# Shaping a nanobody against an FMN reductase

A tryptophan stands out on one helix of our target, the NADPH-dependent FMN reductase from Gracilibacillus, near a set of largely hydrophobic strands.

The target sequence: MIMNNQSFIDELLENKEYTTEPHTTWSKKIEALDGFIFVTPEYNNNIPSGLKDHIDYLGSEWHHKAAGIVSYGSTLGIAASLALRTTLANLKIAAVEPQGAFSLFNDFEHIAIFKPMEVHHKRLEELIDDVVAWSTALQSIRKSQVLA

The starting nanobody: QVQLQESGGGLVQAGGSLRLSCAASGGTSGLVYMAWFRQAPGKAREFAAGIFVSLGLTDYEDSVKGRFTISRDNAKNTMYLQMNSLKPEDTAVYYCAAAQFVIIGLRRSPENYDYWGKGTQVTVSS

Predicted starting complex, target first:
């Protein structure tokens, strides 16, 4: 496997579930990942209730992992991103500094069609690079806790 | 609460085409991602295709790439699946699903989805 930015994007987007048996649970799927990229809109200056419910359903499965945030909304989704960062911090998730923040007015054709400005490509690359780097680093913390 | 209604299923000969529709109603402004899952008799429900509602980016399971096209009409809050070159292996109940958020690596997992339609049968005769 090639571990450059494009290969990481492809791997993050690929669904690895190839079984015909319905036995994998949310807990097992989260626990198996070293890092996450959350894509969320902003509602009432916060993340959607569905995302909060999915996060709150689990506990230690989140710990000592890295995350990136991609938000969007009329004000770039910044309030939702800040709220999510607070939640992730409490769950011992390292949220990396680069984030995707998209305007409904500047990054969408007719609000319905996504046409990102060129500057967002670099920000997304930085996001992915940091998620990969931090996810890799945090593996050592999880392994040391098992040996303790 | 979001309600999803599939339509467009039916019986079609191998090599034929069908277009599925999924109309979304109620509280739909919070949806980030929509997808089609399918479930063949005796098998688990599996991802077929997905689309970001506002971002427009698409994803396809390997067995349908090049034959299926997912699209969305945001003005109508309706998602479509254009299925061409249909094969008997495509026979399944097709479910529309919608999510308020996506964790990128889990977008193909049913557990990421908050809302589901009741399904529409697609049968491809040989």
């Amino acid at each position: 496997m090639i571990m450059n930015n494009q290969s990481f994007i492809d791997e993050l987007l690929e669904n690895k579930e190839y079984t015909t048996e319905p036995h994998t649970t949310w807990s097992k799927k989260i626990e198996a990942l070293d890092g996450f990229i959350f894509v969320t809109p902003e509602y009432n200056n916060n993340i959607p209730s569905g995302l909060k419910d999915h996060i709150d359903y689990l506990g230690s499965e989140w710990h000592h992992k890295a995350a990136g945030i991609v938000s969007y909304g009329s004000t770039l989704g910044i309030a939702a991103s800040l709220a999510l960062r607070t939640t992730l911090a409490n769950l011992k998730i390292a949220a990396v500094e680069p984030q995707g923040a998209f305007s409904l007015f500047n990054d969408f054709e007719h609000i319905a069609i996504f046409k990102p400005m060129e500057v967002h490509h670099k920000r997304l690359e930085e996001l992915i690079d940091d998620v990969v780097a931090w996810s890799t680093a945090l593996q050592s913390i999880r392994k040391s806790q098992v040996l303790a | 609460q979001v309600q999803l209604q599939e339509s467009g299923g039916g019986l079609v000969q191998a090599g034929g085409s069908l277009r599925l529709s999924c109309a979304a109603s109620g509280g739909t402004s919070g949806l980030v991602y929509m997808a089609w899952f399918r479930q063949a008799p005796g098998k688990a429900r599996e991802f077929a295709a997905g689309i970001f509602v506002s971002l427009g980016l698409t994803d396809y399971e390997d067995s349908v790439k090049g034959r299926f096209t997912i699209s969305r009409d945001n003005a109508k809050n309706t998602m479509y699946l254009q299925m061409n070159s249909l094969k008997p292996e495509d026979t399944a109940v097709y479910y529309c699903a919608a999510a308020q958020f996506v964790i990128i690596g889990l977008r193909r997992s049913p557990e990421n989805y908050d809302y589901w339609g009741k399904g529409t049968q697609v049968t491809v005769s040989s």

That tryptophan is W26; numbering runs sequentially along each chain rather than by an antibody scheme. All structures and effects on binding here are a model's plausible predictions, not measurements. Each round alters the parent sequence, the best design so far, and is judged against it. Only advantageous substitutions carry forward.

## Round 1: L31R

Binder L31, in CDR1, only grazes target Y43. What happens with arginine here?

Result: L31R is predicted to be advantageous and joins the parent sequence. The binder shifts, but R31 finds no lasting partner, so the contacts leave the gain unexplained.

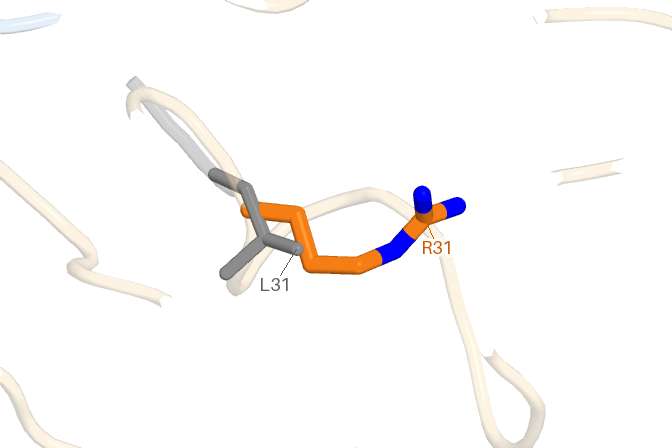
L31R, old side chain gray and new orange; target residues, blue in other close-ups, are too distant to draw. Throughout, dashed lines are the polar contacts of just the one model drawn; the text goes by what most predictions agree on, which may be fewer bonds.

## Round 2: L106I

Binder L106, in CDR3, rests against target W26, K29 and L33. How does its isomer compare?

Result: The substitution is predicted to be damaging. I106 reaches only W26, and binder E111 loses its salt bridge to target K29, although other contacts form. Branching nearer the backbone probably fits this helix less well.

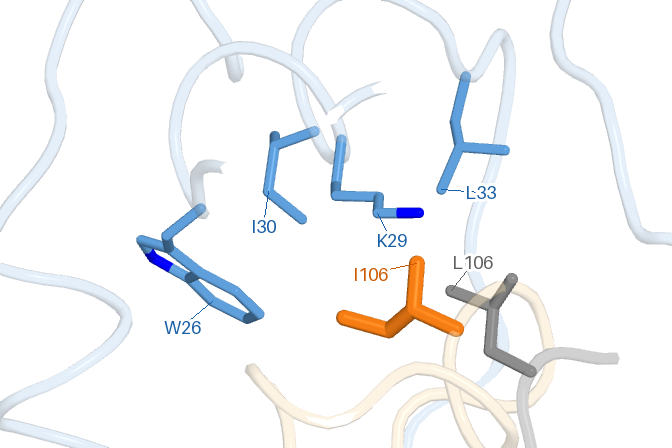
L106I beside target W26, K29, I30 and L33.

## Round 3: S29F

Binder S29, in CDR1, lies against target Y43 and makes a backbone hydrogen bond to it. What does phenylalanine do?

Result: S29F is predicted to be advantageous and is kept. Both interactions persist, and binder Q100 settles against target P48. An aromatic ring may offer the tyrosine more surface than serine does.

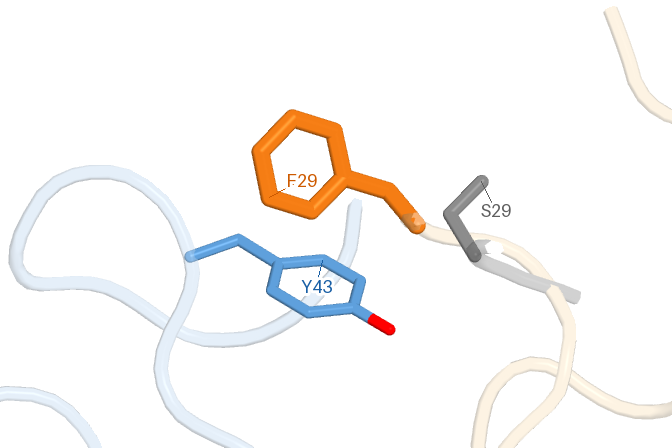
S29F beside target Y43.

## Round 4: I103L

Binder I103, in CDR3, sits among the target aromatics W26, F36 and F38. How does leucine fare there?

Result: This change is predicted to be damaging. Leucine meets the same rings, and binder Q100 adds packing against target G50. The contacts show no obvious cause, though isoleucine may fit more snugly.

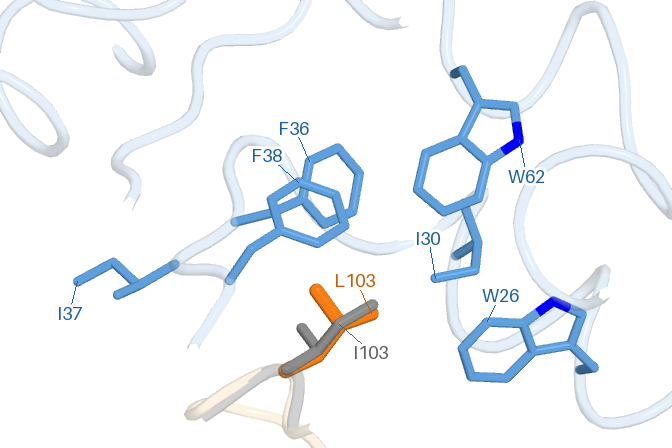
I103L among target W26, F36, F38 and W62.

## Round 5: D59S/L106T

Binder D59, in CDR2, has no stable partner, while L106 touches target W26, K29 and L33. What if both become small hydroxyl-bearing residues?

Result: The pair is predicted to be strongly damaging. S59 stays unengaged, and T106 retains only W26. A short polar residue probably suits this nonpolar patch poorly, but neither substitution is tested alone.

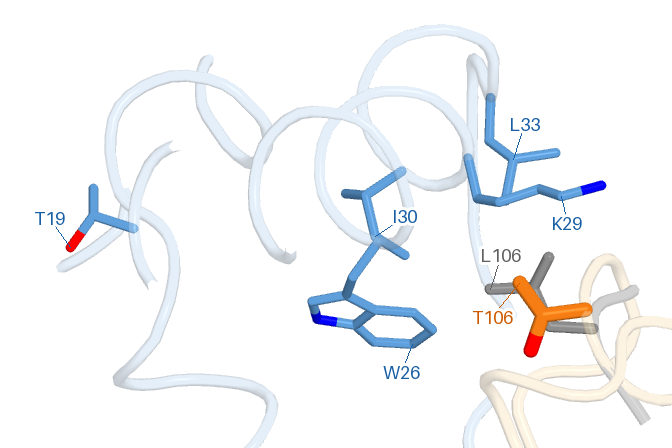
L106T beside target W26, K29 and L33.

## Round 6: L57W/I104L

Binder L57, in CDR2, makes no lasting contact. Binder I104, in CDR3, pairs its backbone with target I37 and leans on I37 and V39. What do tryptophan and leucine bring?

Result: Together they are predicted to be tolerated, with no clear change, so the parent sequence stands. The new leucine preserves the isoleucine's contacts, and W57 merely brushes target F102, which may explain the even outcome.

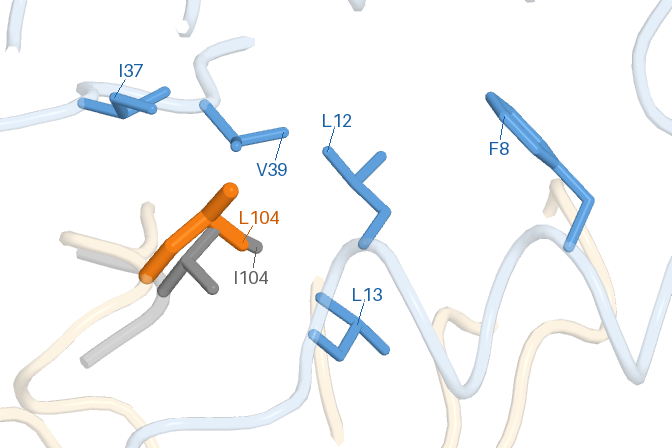
Binder I104L near target L13, I37 and V39.

## Round 7: L106G

Glycine removes the side chain that binder L106 sets against target W26, K29 and L33. What follows?

Result: L106G is predicted to be severely damaging, and the binder cannot be placed reliably. Lost hydrophobic packing and a floppier loop are both plausible causes.

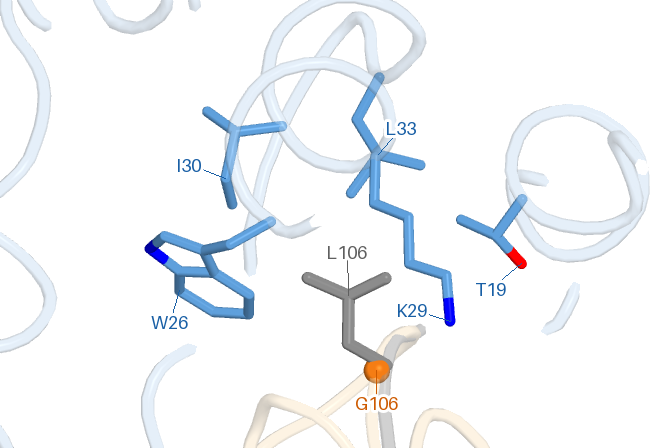
L106G overlaid on the parent pose, near target W26, K29 and L33.

## Round 8: T58Y/L106I

Binder T58, in CDR2, lacks a steady partner. What if it becomes tyrosine while L106, against target W26, K29 and L33, becomes isoleucine?

Result: The combination is predicted to be strongly damaging. Y58 makes a backbone hydrogen bond to target Q6, but I106 holds only W26, and CDR1 loses packing against target P41, Y43 and Y72. Since L106I alone costs less, T58Y probably adds harm.

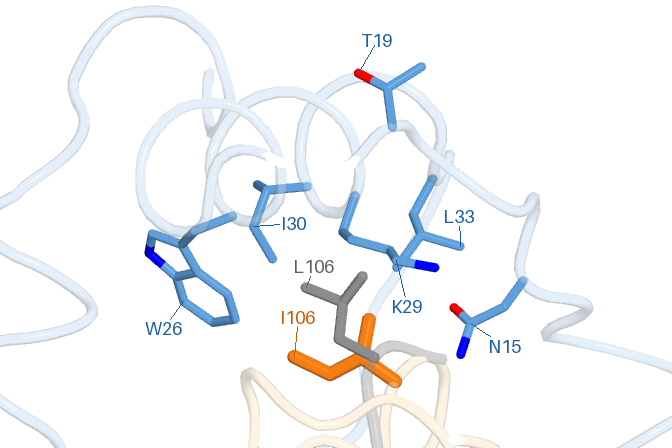
L106I near target N15, W26, K29 and L33.

## Round 9: R108E

Binder R108, in CDR3, has no persistent contact with the target. What does reversing its charge do?

Result: The reversal is predicted to be damaging. The pose moves, yet E108 is equally unengaged, so direct contacts offer no explanation.

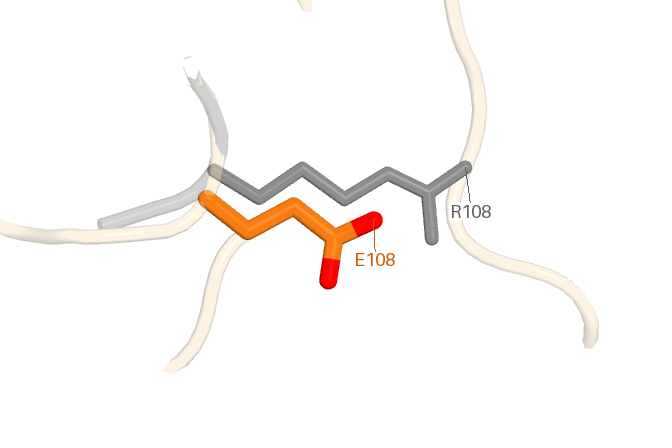
R108E with the parent overlaid on the new pose, and no target residue near enough to draw.

## Round 10: T58V/S109P

Binder T58 has no regular partner, whereas S109, in CDR3, touches and hydrogen-bonds to target K29. How do valine and proline fare?

Result: They are predicted to be highly damaging, leaving no dependable pose. Proline removes a hydroxyl and constrains the backbone, which could upset CDR3, although T58V may share the blame.

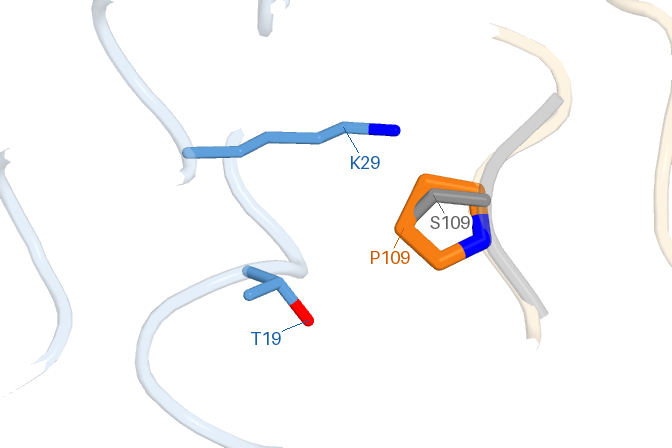
S109P overlaid on the parent pose, near target T19 and K29.

## Round 11: I104S

Binder I104 covers target I37 and V39 while bonding to the I37 backbone. What happens with serine?

Result: I104S is predicted to be strongly damaging, and the binder's placement becomes uncertain. Leucine is tolerated here alongside L57W, so the backbone pairing probably needs a sizeable hydrophobic side chain for support.

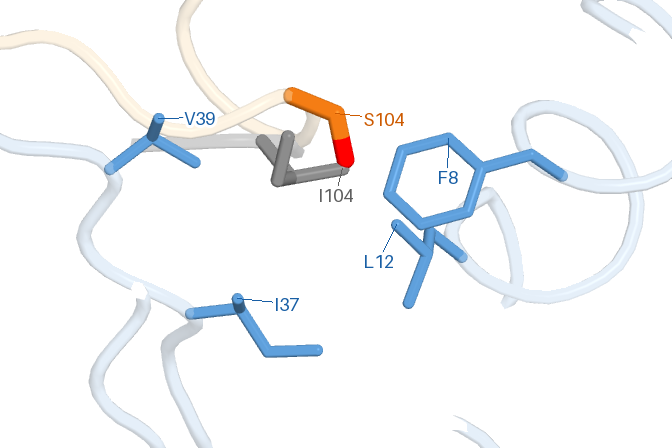
I104S overlaid on the parent pose, near target I37 and V39.

## Round 12: F52M/D59I

In CDR2, binder F52 rests on target V39, and D59 is unengaged. What comes of methionine and isoleucine?

Result: This pair is predicted to be very damaging. M52 only skims V39, and I59 hardly reaches target E17. A flexible chain may replace the flat ring poorly, but the two effects cannot be separated.

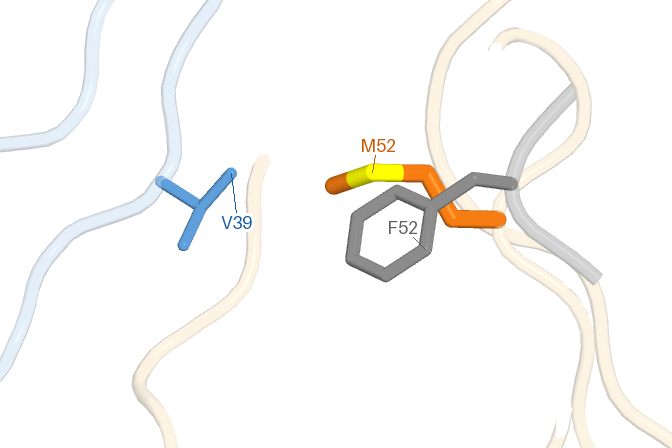
F52M beside target V39.

## Round 13: F52L/L106A

Binder F52 meets target V39, and L106 meets target W26, K29 and L33. What if both shrink but stay nonpolar?

Result: Shrinking both is predicted to be damaging. L52 scarcely contacts V39, A106 keeps W26 and K29 but loses L33, and binder S109 loses its hydrogen bond to K29. Thinner packing at either position could be responsible.

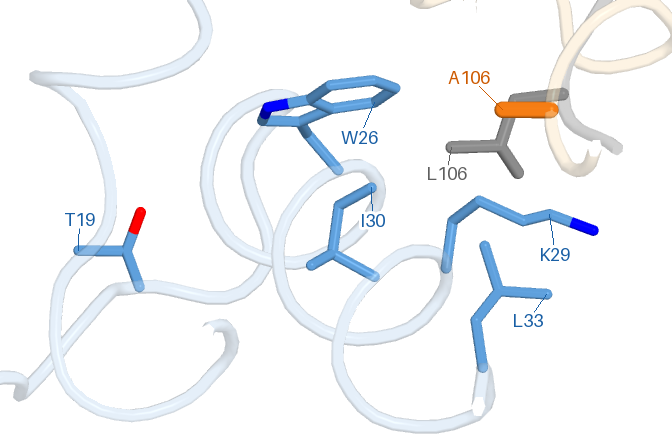
L106A beside target W26, K29 and L33.

## Round 14: V102F

Binder V102, in CDR3, hydrogen-bonds to target V39, backbone to backbone. How does a larger side chain affect things?

Result: V102F is predicted to be tolerated, an even trade that is not kept. The bond survives and the ring lies against V39, while binder Q100 leaves target P48. The backbone probably does the main work here.

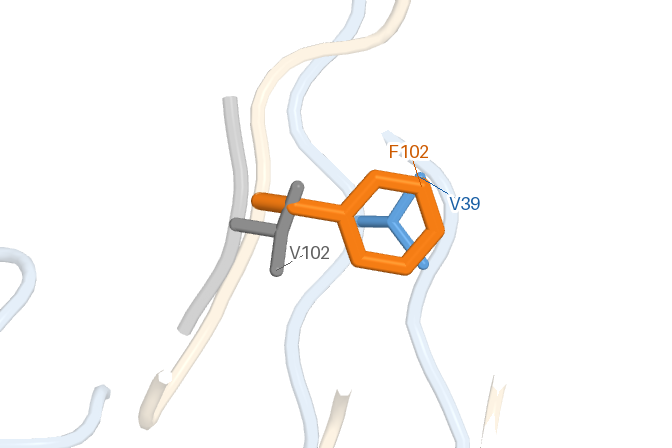
Binder V102F beside target V39.

## Round 15: L106Y

What if binder L106 presents a tyrosine to its target partners W26, K29 and L33?

Result: Tyrosine is predicted to be severely damaging, with no trustworthy pose emerging. As smaller residues and isoleucine also fare poorly, this patch appears to select for leucine's size and shape.

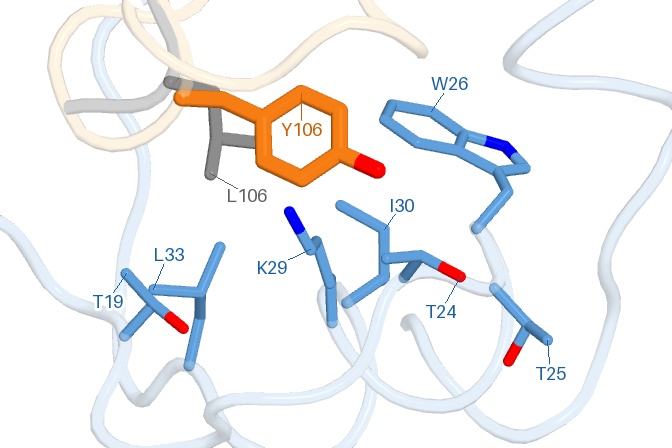
L106Y near target T24, W26, K29 and L33.

## Round 16: F101I

Binder F101, in CDR3, lies across target G50, L51 and H54. How does isoleucine compare?

Result: F101I is predicted to be strongly damaging, and no convincing complex forms. Glycine leaves a flat spot on a helix, which a ring probably covers better than a branched chain.

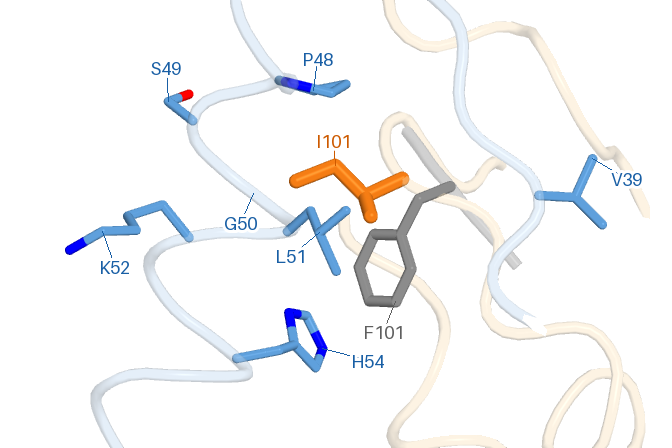
F101I overlaid on the parent pose, near target G50, L51 and H54.

## Round 17: V32L/L57W

Binder V32, in CDR1, touches target P41 and Y72, while L57 has no firm contact. What does enlarging both do?

Result: The pair is predicted to be advantageous and enters the parent sequence. W57 nestles against target V70 and F102. Binder L32 disengages and F29 loses its packing against target Y43, but R31 now lies along target P41 and Y43, with a backbone hydrogen bond to Y72. The gain may come from burying the tryptophan, rearranging CDR1, or both.

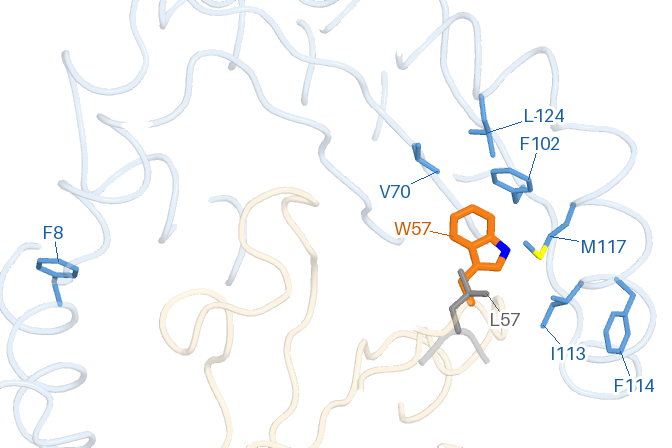
L57W among target F8, V70, F102 and F114.

## Round 18: L55T/V102T

Binder L55, in CDR2, contacts target Y72, F102 and L104, and binder V102 pairs with the backbone of target V39. What does threonine do at both?

Result: The double substitution is predicted to be highly damaging. T102 keeps its bond and adds packing against V39, but T55 only grazes target L104, and binder W57 and I103 lose target F102 and F36 respectively. A weakened hydrophobic cluster around binder position 55 is a likely cause, though neither change is isolated.

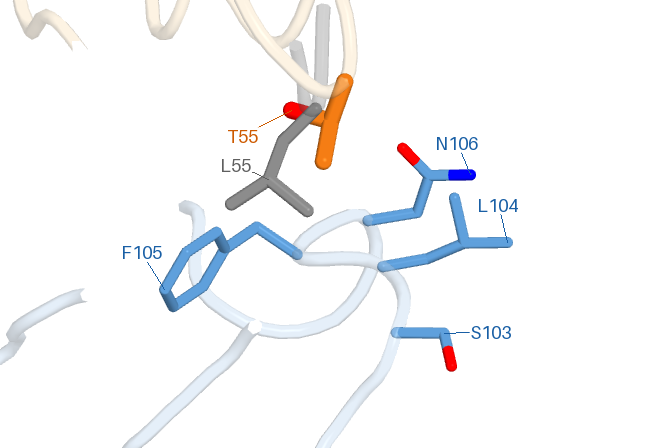
L55T near target L104 and F105, with the parent overlaid on the new pose.

## What this target wants

The best design carries S29F/L31R/V32L/L57W and is predicted to be far better than the start, with a confidently modelled interface.

Its sequence: QVQLQESGGGLVQAGGSLRLSCAASGGTFGRLYMAWFRQAPGKAREFAAGIFVSLGWTDYEDSVKGRFTISRDNAKNTMYLQMNSLKPEDTAVYYCAAAQFVIIGLRRSPENYDYWGKGTQVTVSS

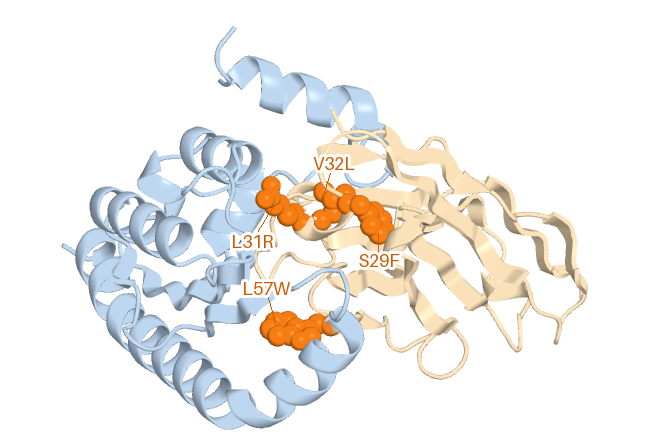
The final complex, target pale blue and binder pale orange, with side chains that differ from the start as orange spheres.

The predictions favor a CDR3 that pairs its backbone, at positions 102 and 104, with target V39 and I37. Position 102 accepts valine or phenylalanine, while 104 appears to need a hydrophobic residue such as isoleucine or leucine. Around them, shape matters: phenylalanine at 101 over target G50, isoleucine at 103 among the aromatics, and leucine at 106 against target W26, K29 and L33. Binder S109 and E111 supply polar partners for that lysine.

In CDR2, the favored design sets large hydrophobic residues, F52, L55 and W57, against target V39, V70, Y72, F102 and L104. In CDR1, the predictions favor R31 along target P41 and Y43, together with F29; L32 is supported only in combination with W57.

They argue against replacing binder L106, even with its isomer, putting small polar residues on the hydrophobic patches, removing the ring at 101, or reversing the charge at 108. Proline at 109 and loss of the ring at 52 also look risky, though that evidence comes only from paired substitutions.